Q: What chemical problem does a binder face on RuvX, the Holliday junction resolvase from Gammaproteobacteria?

A: The site mixes greasy side chains with charged and polar groups across strands, loops and a helix. A binder must cover the former without stranding the latter away from water. All structures and outcomes here come from computation, not laboratory measurement.

Q: The target is: MNKAQVVICFDYGTSKIGVCVGETVTGSANLLDVIDNDRFLADSLKIIFLEWRPDLCIVGEPESPSEDFKKGKKSFVNLIKTEFNLPIEYADETLSSQTVPKETSKHLLDSYSAKIIFEGWFNKK

The starting 72-residue minibinder is: QSLKDKLKELLLAMSKLKDKEFEERKPEILEVLEEMAENGDEDAEEILSIVEIAFRMGNAEFFSGLLKKINQ

Modelled complex:
Amino acid sequence: MNKAQVVICFDYGTSKIGVCVGETVTGSANLLDVIDNDRFLADSLKIIFLEWRPDLCIVGEPESPSEDFKKGKKSFVNLIKTEFNLPIEYADETLSSQTVPKETSKHLLDSYSAKIIFEGWFNKK
Amino acid sequence: QSLKDKLKELLLAMSKLKDKEFEERKPEILEVLEEMAENGDEDAEEILSIVEIAFRMGNAEFFSGLLKKINQ
């Protein structure tokens, strides 16, 4: 059995960013609190990265993003690479309808999207 | 009964519990994993790393996932 790596997966948004943490042996993941995409973003990321110490970050690739989205996501990715020195991989986001579990708290809906992104990434080869 | 069978039984039981309930069984599963490592089980450290993630996250899904992986 290979050593588990800890992965943090992001569903980037211009106002809010969904977050999950998972591991690479079983593909199990847990929702983390959604973070605000504001001037305190680096501080929010620092708290998350200090707690989980991930080996890799995954960022979703949506279809047909706006120019503001692209620009903001590029800055977000650069922040992770340069300030936190973490590698980034991209995962295609699914467009299929997904049933959100009944127990998913309203404030965690974006983080459930991040879990879906992670699961798609884990299930590829 | 083998240590691996004991581990599988514990993982199944813990996968059915909520956060605080499975925390109470932490000494049991750590004892089994420690004994497996002492007996030269090559997977014991990797299994421990996943189990520790499960306790940190409070999510029984990690125990179910681990059980599936061990049964492969």

What does E46S+I53M, in the binder's third helix, do?

A: The start has no reliable placement, so Glu46 and Ile53 have no assignable partners. Predicted affinity rises, and this mutant becomes the baseline. Ser46 touches target Met1 and hydrogen-bonds to the Asn2 backbone, while Met53 lies against target Glu23. Either change could be responsible.

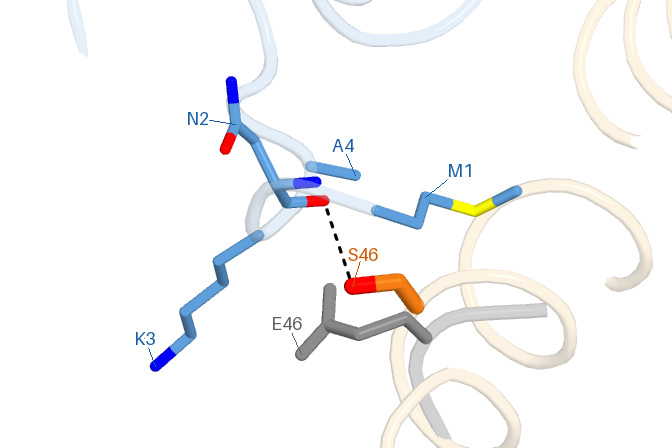
E46S near target Met1 to Ala4, with the old side chain gray, the new one orange and target residues blue. Dashes in these pictures mark polar contacts in a single prediction; some don't hold up in repeat predictions, and the text doesn't count them.

Q: And E61L, in the fourth helix?

A: Glu61 forms a salt bridge with target Lys115. The calculation disfavors the change, and the binder no longer docks convincingly. Leucine cannot pair with lysine, which may matter at this stage. Glu61 stays.

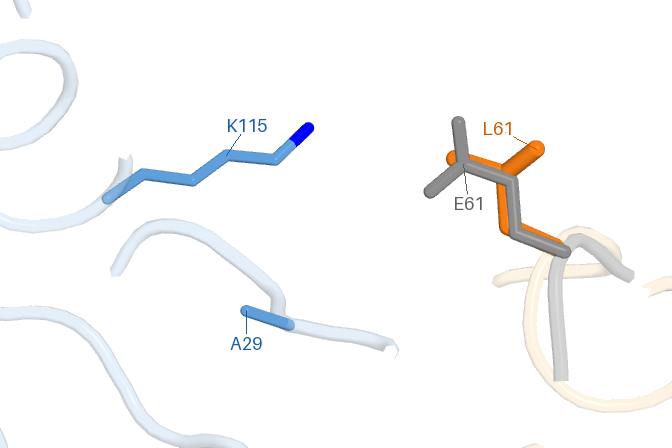
E61L with target Ala29 and Lys115.

Q: What about M57F, in the third helix?

A: Met57 rests on target Val21, Asn30 and Trp52. The change is favored by the calculation and kept. Phe57 retains those partners and adds Leu32, suggesting that a ring fills this largely hydrophobic patch better.

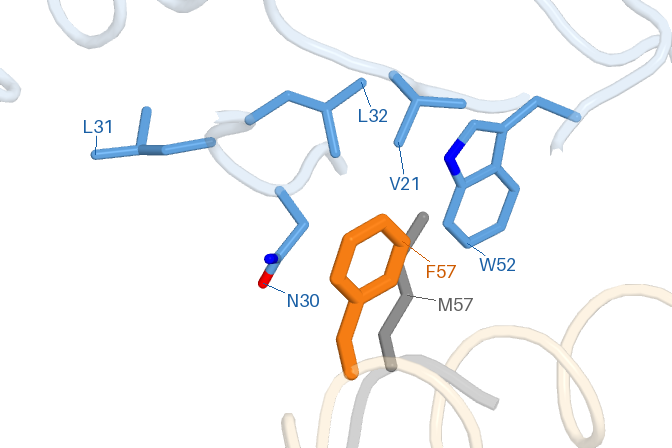
M57F with target Val21, Asn30, Leu32 and Trp52.

Q: S49V, on the same helix?

A: Ser49 only grazes target Ala4. Predicted affinity rises, giving a new baseline. Val49 sits against Ala4, probably a better match for its methyl group than a hydroxyl. The Glu61 salt bridge disappears, so this design evidently does without it.

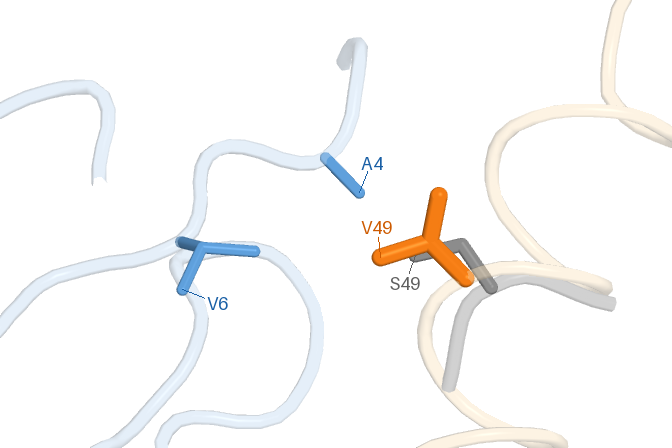
S49V with target Ala4 and Val6.

Q: How does D43E+I50M fare?

A: Both are in the third helix: Asp43 contacts target Met1, and Ile50 contacts target Ala4, Glu23, Val25 and Thr26. Predicted affinity falls sharply, and the baseline stands. No dependable binding arrangement remains. The longer side chains may not fit, but their effects cannot be separated.

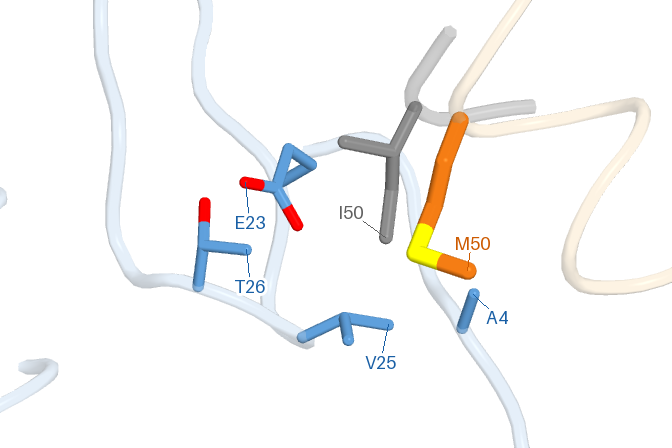
I50M with target Ala4, Glu23, Val25 and Thr26.

Q: G65A+I70L, in the fourth helix?

A: Gly65 brushes target Thr26, and Ile70 has no consistent partner. The calculation favors the pair, which carries forward. Ala65 now presses on Thr26, while Leu70 just reaches target Met1. Alanine's added methyl and helix preference could help, though neither change is tested alone.

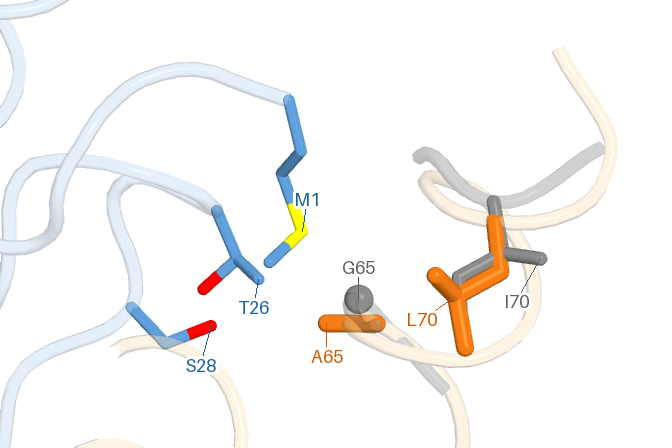
G65A+I70L with target Met1, Thr26 and Ser28.

Q: What happens with R56M+L66A?

A: Arg56, in the third helix, hydrogen-bonds to the backbone of target Glu51 and leans on Trp52. Leu66 skims target Met1 and Thr26. Predicted affinity falls, so both stay. Met56 touches Glu51 and Trp52 without the hydrogen bond, and Ala66 only skims Thr26. Losing either arginine's polar tip or leucine's bulk could explain it.

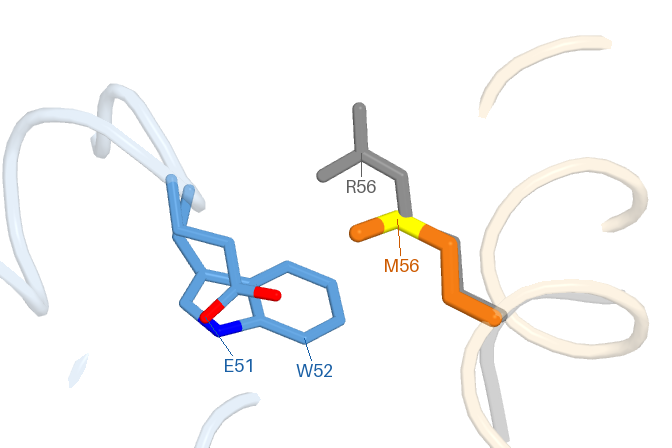
R56M with target Glu51 and Trp52.

Q: And I50N+F57Y?

A: Ile50 now lies on target Glu23 and Val25, and Phe57 on target Val21, Asn30, Leu32 and Trp52. This mutant is strongly disfavored by the calculation and dropped. Its placement becomes uncertain. Both changes put polar groups where hydrocarbon sat, plausibly shedding water without gaining a partner.

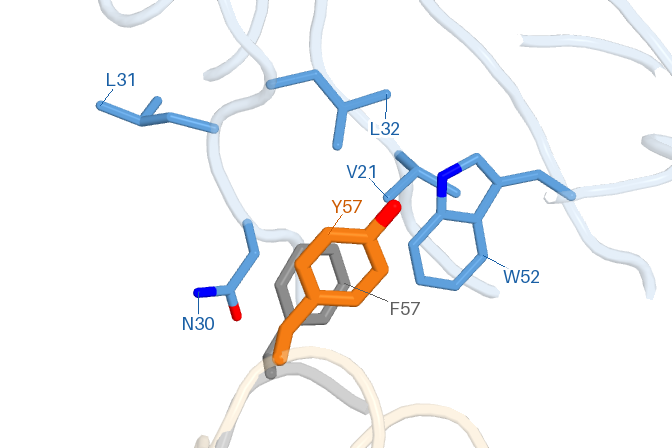
F57Y, overlaid on the earlier design's pose, with target Val21, Asn30, Leu32 and Trp52.

Q: What about D43R+S46F+R56V?

A: Asp43 touches target Met1. Ser46 nestles against target Lys3 and Ala4, hydrogen-bonding to the Ala4 backbone, and Arg56 holds target Glu51 and Trp52. Predicted affinity falls steeply, leaving the baseline unchanged. Arg43 finds no stable partner, Phe46 contacts Met1, Ala4 and Val25, and Val56 keeps only Trp52. Both backbone hydrogen bonds are gone, a likely cost.

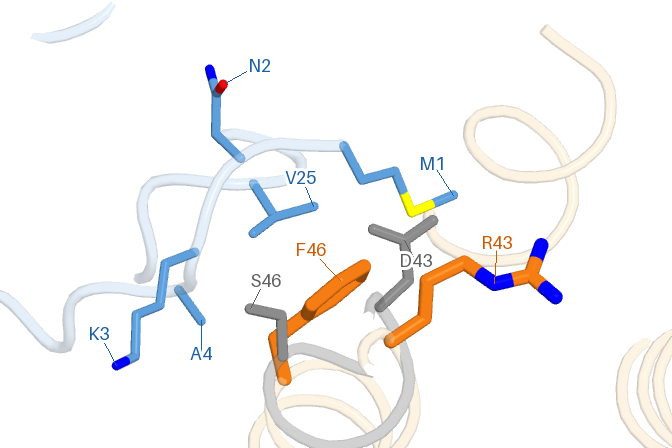
S46F+D43R with target Met1 to Ala4 and Val25.

Q: F57W+A65R?

A: Phe57 occupies the patch around target Leu32 and Trp52, and Ala65 meets target Thr26. The calculation disfavors the pair, and it is set aside. Trp57 trades Leu32 and Trp52 for target Gly22, Ser28 and Ala29, while Arg65 only brushes Thr26 to Ser28. Either may be too large for its place.

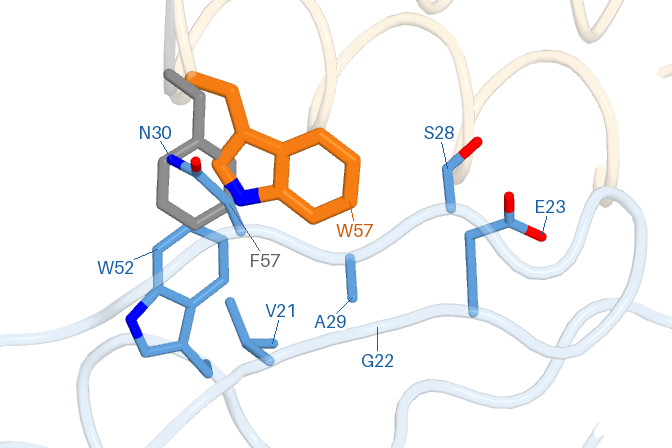
F57W with target Val21, Gly22, Ser28, Ala29, Asn30 and Trp52.

Q: How about L33I+I50V+F62V?

A: Leu33, in the second helix, has no lasting target contact. Ile50 touches target Glu23 and Val25, and Phe62, in the fourth helix, covers target Ser28 to Asn30. Predicted affinity rises, and all three enter the baseline. Ile33 remains off the interface, Val50 keeps both partners, and Val62 makes only glancing contact. Meanwhile, Arg56 swaps its backbone hydrogen bond for a salt bridge with target Glu51, and Met53 shifts from target Val21 to Val6. Smaller side chains may let the binder settle differently, but no single change can be credited.

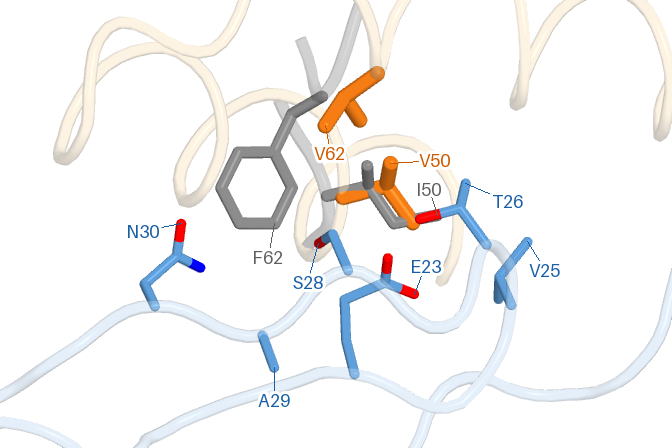
I50V+F62V with target Glu23, Val25, Thr26 and Ser28 to Asn30.

Q: What does D43H+S46Y do?

A: Asp43 still meets target Met1, and Ser46 target Lys3 and Ala4. The calculation heavily disfavors this mutant, so it is discarded. His43 loses steady contact, and Tyr46 lies on Ala4 and Val25 without the backbone hydrogen bond. Binder Ile47 also loses Met1, hinting that bulk here disturbs the target's N-terminus.

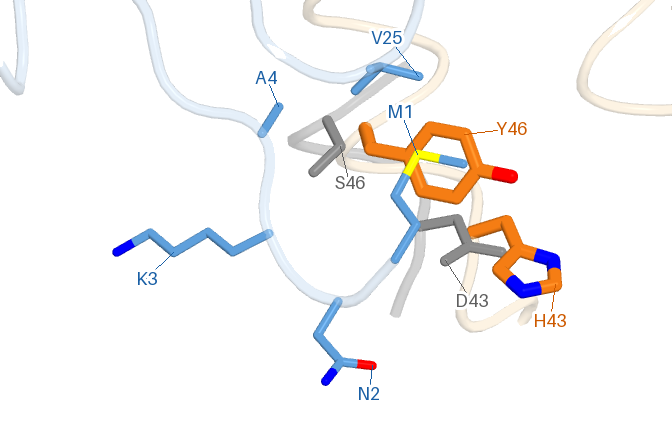
S46Y+D43H with target Met1 to Ala4 and Val25.

Q: And V49E+K69R?

A: Val49 contacts target Ala4, and Lys69, in the fourth helix, contacts target Val25. Predicted affinity falls, and neither is adopted. Glu49 still touches Ala4, while Arg69 leaves Val25 for Met1 and a hydrogen bond to Asn2. A charge beside Ala4, or the lost Val25 contact, may outweigh that bond.

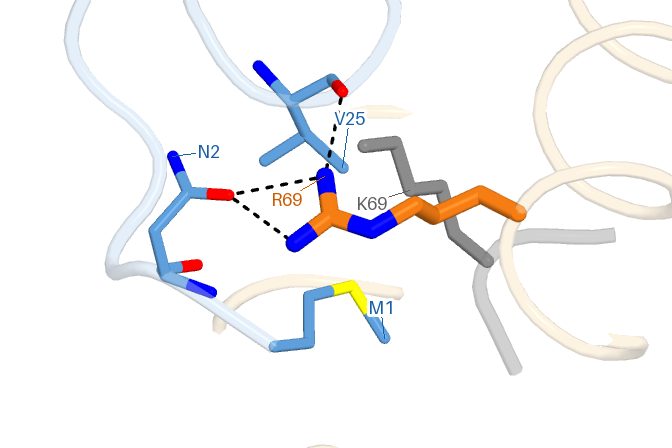
K69R with target Met1, Asn2 and Val25.

Q: M53N?

A: Met53 spans target Val6, Gly22, Glu23 and Trp52. The change is disfavored by the calculation, so methionine remains. Asn53 only just reaches Glu23 and Trp52, and is probably too short and polar to bridge this surface.

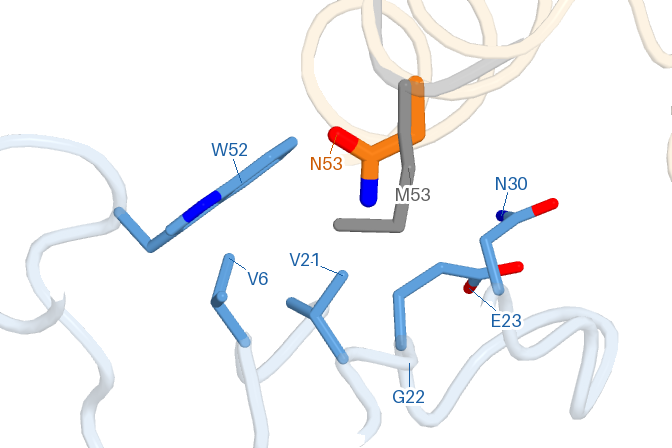
M53N with target Val6, Gly22, Glu23 and Trp52.

Q: V50G?

A: Val50 sits on target Glu23 and Val25. Predicted affinity falls a long way, and valine is retained. Gly50 scarcely contacts Val25, and Ser46 slips from target Lys3 and Ala4 toward Met1 and Asn2. Glycine likely leaves a gap and may also loosen the helix.

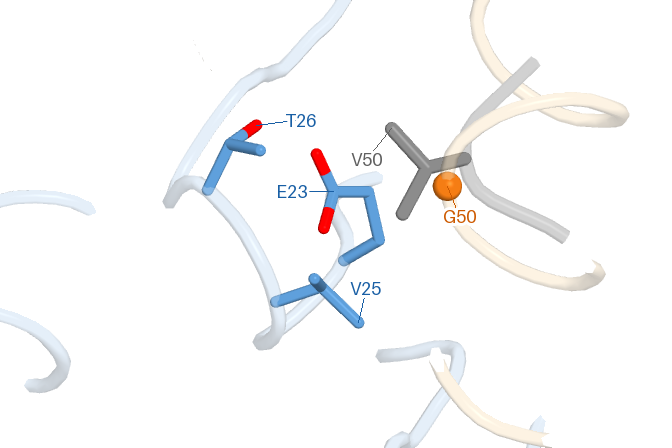
V50G with target Glu23, Val25 and Thr26.

Q: F57L?

A: Phe57 touches target Val21, Asn30, Leu32 and Trp52. The calculation disfavors leucine, and the baseline holds. Leu57 keeps only Asn30 and Trp52, and Arg56 loses its salt bridge. Hydrophobicity alone seems insufficient without the ring's reach.

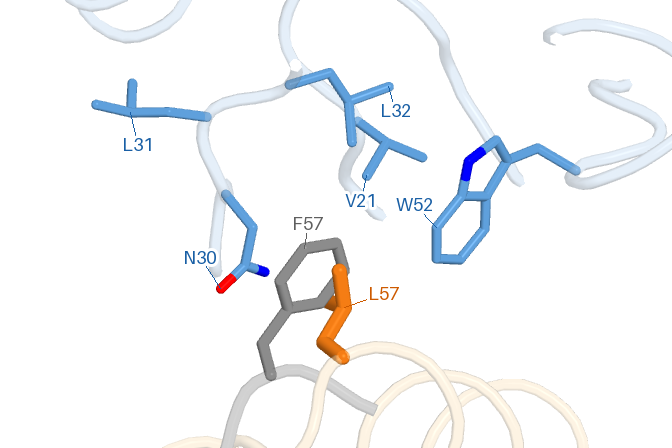
F57L with target Val21, Asn30, Leu32 and Trp52.

Q: What about D43W+S46M+N59S?

A: Asp43 and Ser46 engage the target's N-terminus, while Asn59, in a binder loop, grazes target Asn30. Predicted affinity falls, and the mutant is not kept. Trp43 merely brushes target Asn2, Met46 lies on Ala4 and Val25 without the hydrogen bond, and Ser59 has no regular partner. Larger residues at 43 and 46 again seem a poor fit, though their effects are entangled.

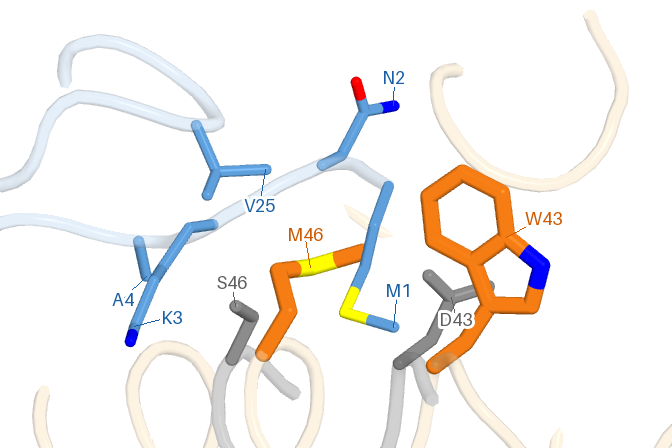
S46M+D43W with target Met1 to Ala4 and Val25.

Q: Which design is best overall?

A: The one combining E46S+I53M, M57F, S49V, G65A+I70L and L33I+I50V+F62V. Its predicted affinity is far above the start's, and its interface is modelled with confidence.

Its sequence is: QSLKDKLKELLLAMSKLKDKEFEERKPEILEVIEEMAENGDEDAESILVVVEMAFRFGNAEVFSALLKKLNQ

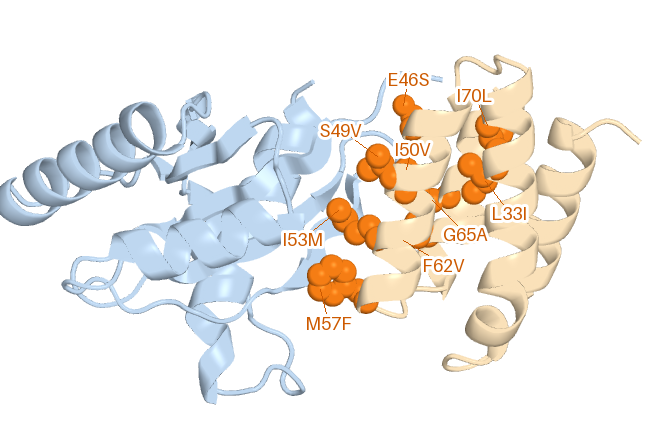
The final complex, with the target pale blue, the binder pale orange and side chains that differ from the start as orange spheres.

Q: What does this target want from a binder?

A: The predictions favor an interface carried by the third helix. They prefer phenylalanine at 57 against target Val21, Leu32 and Trp52, and a long nonpolar side chain at 53 reaching target Val6 and Trp52. Compact, branched hydrophobic residues suit 49 and 50, facing target Ala4 and Val25. Single changes support the choices at these four positions.

Evidence from combined changes points to a small hydrogen-bonding residue at 46, Asp43 and Ile47 beside target Met1, and Arg56 paired with target Glu51. Ala65 and Lys69 add contacts to target Thr26 and Val25.

The calculations argue against glycine at 50, a short polar residue at 53 and leucine at 57. Less directly, they discourage bulk at 43 and 46, charge at 49, and polar or oversized replacements at 50 and 57.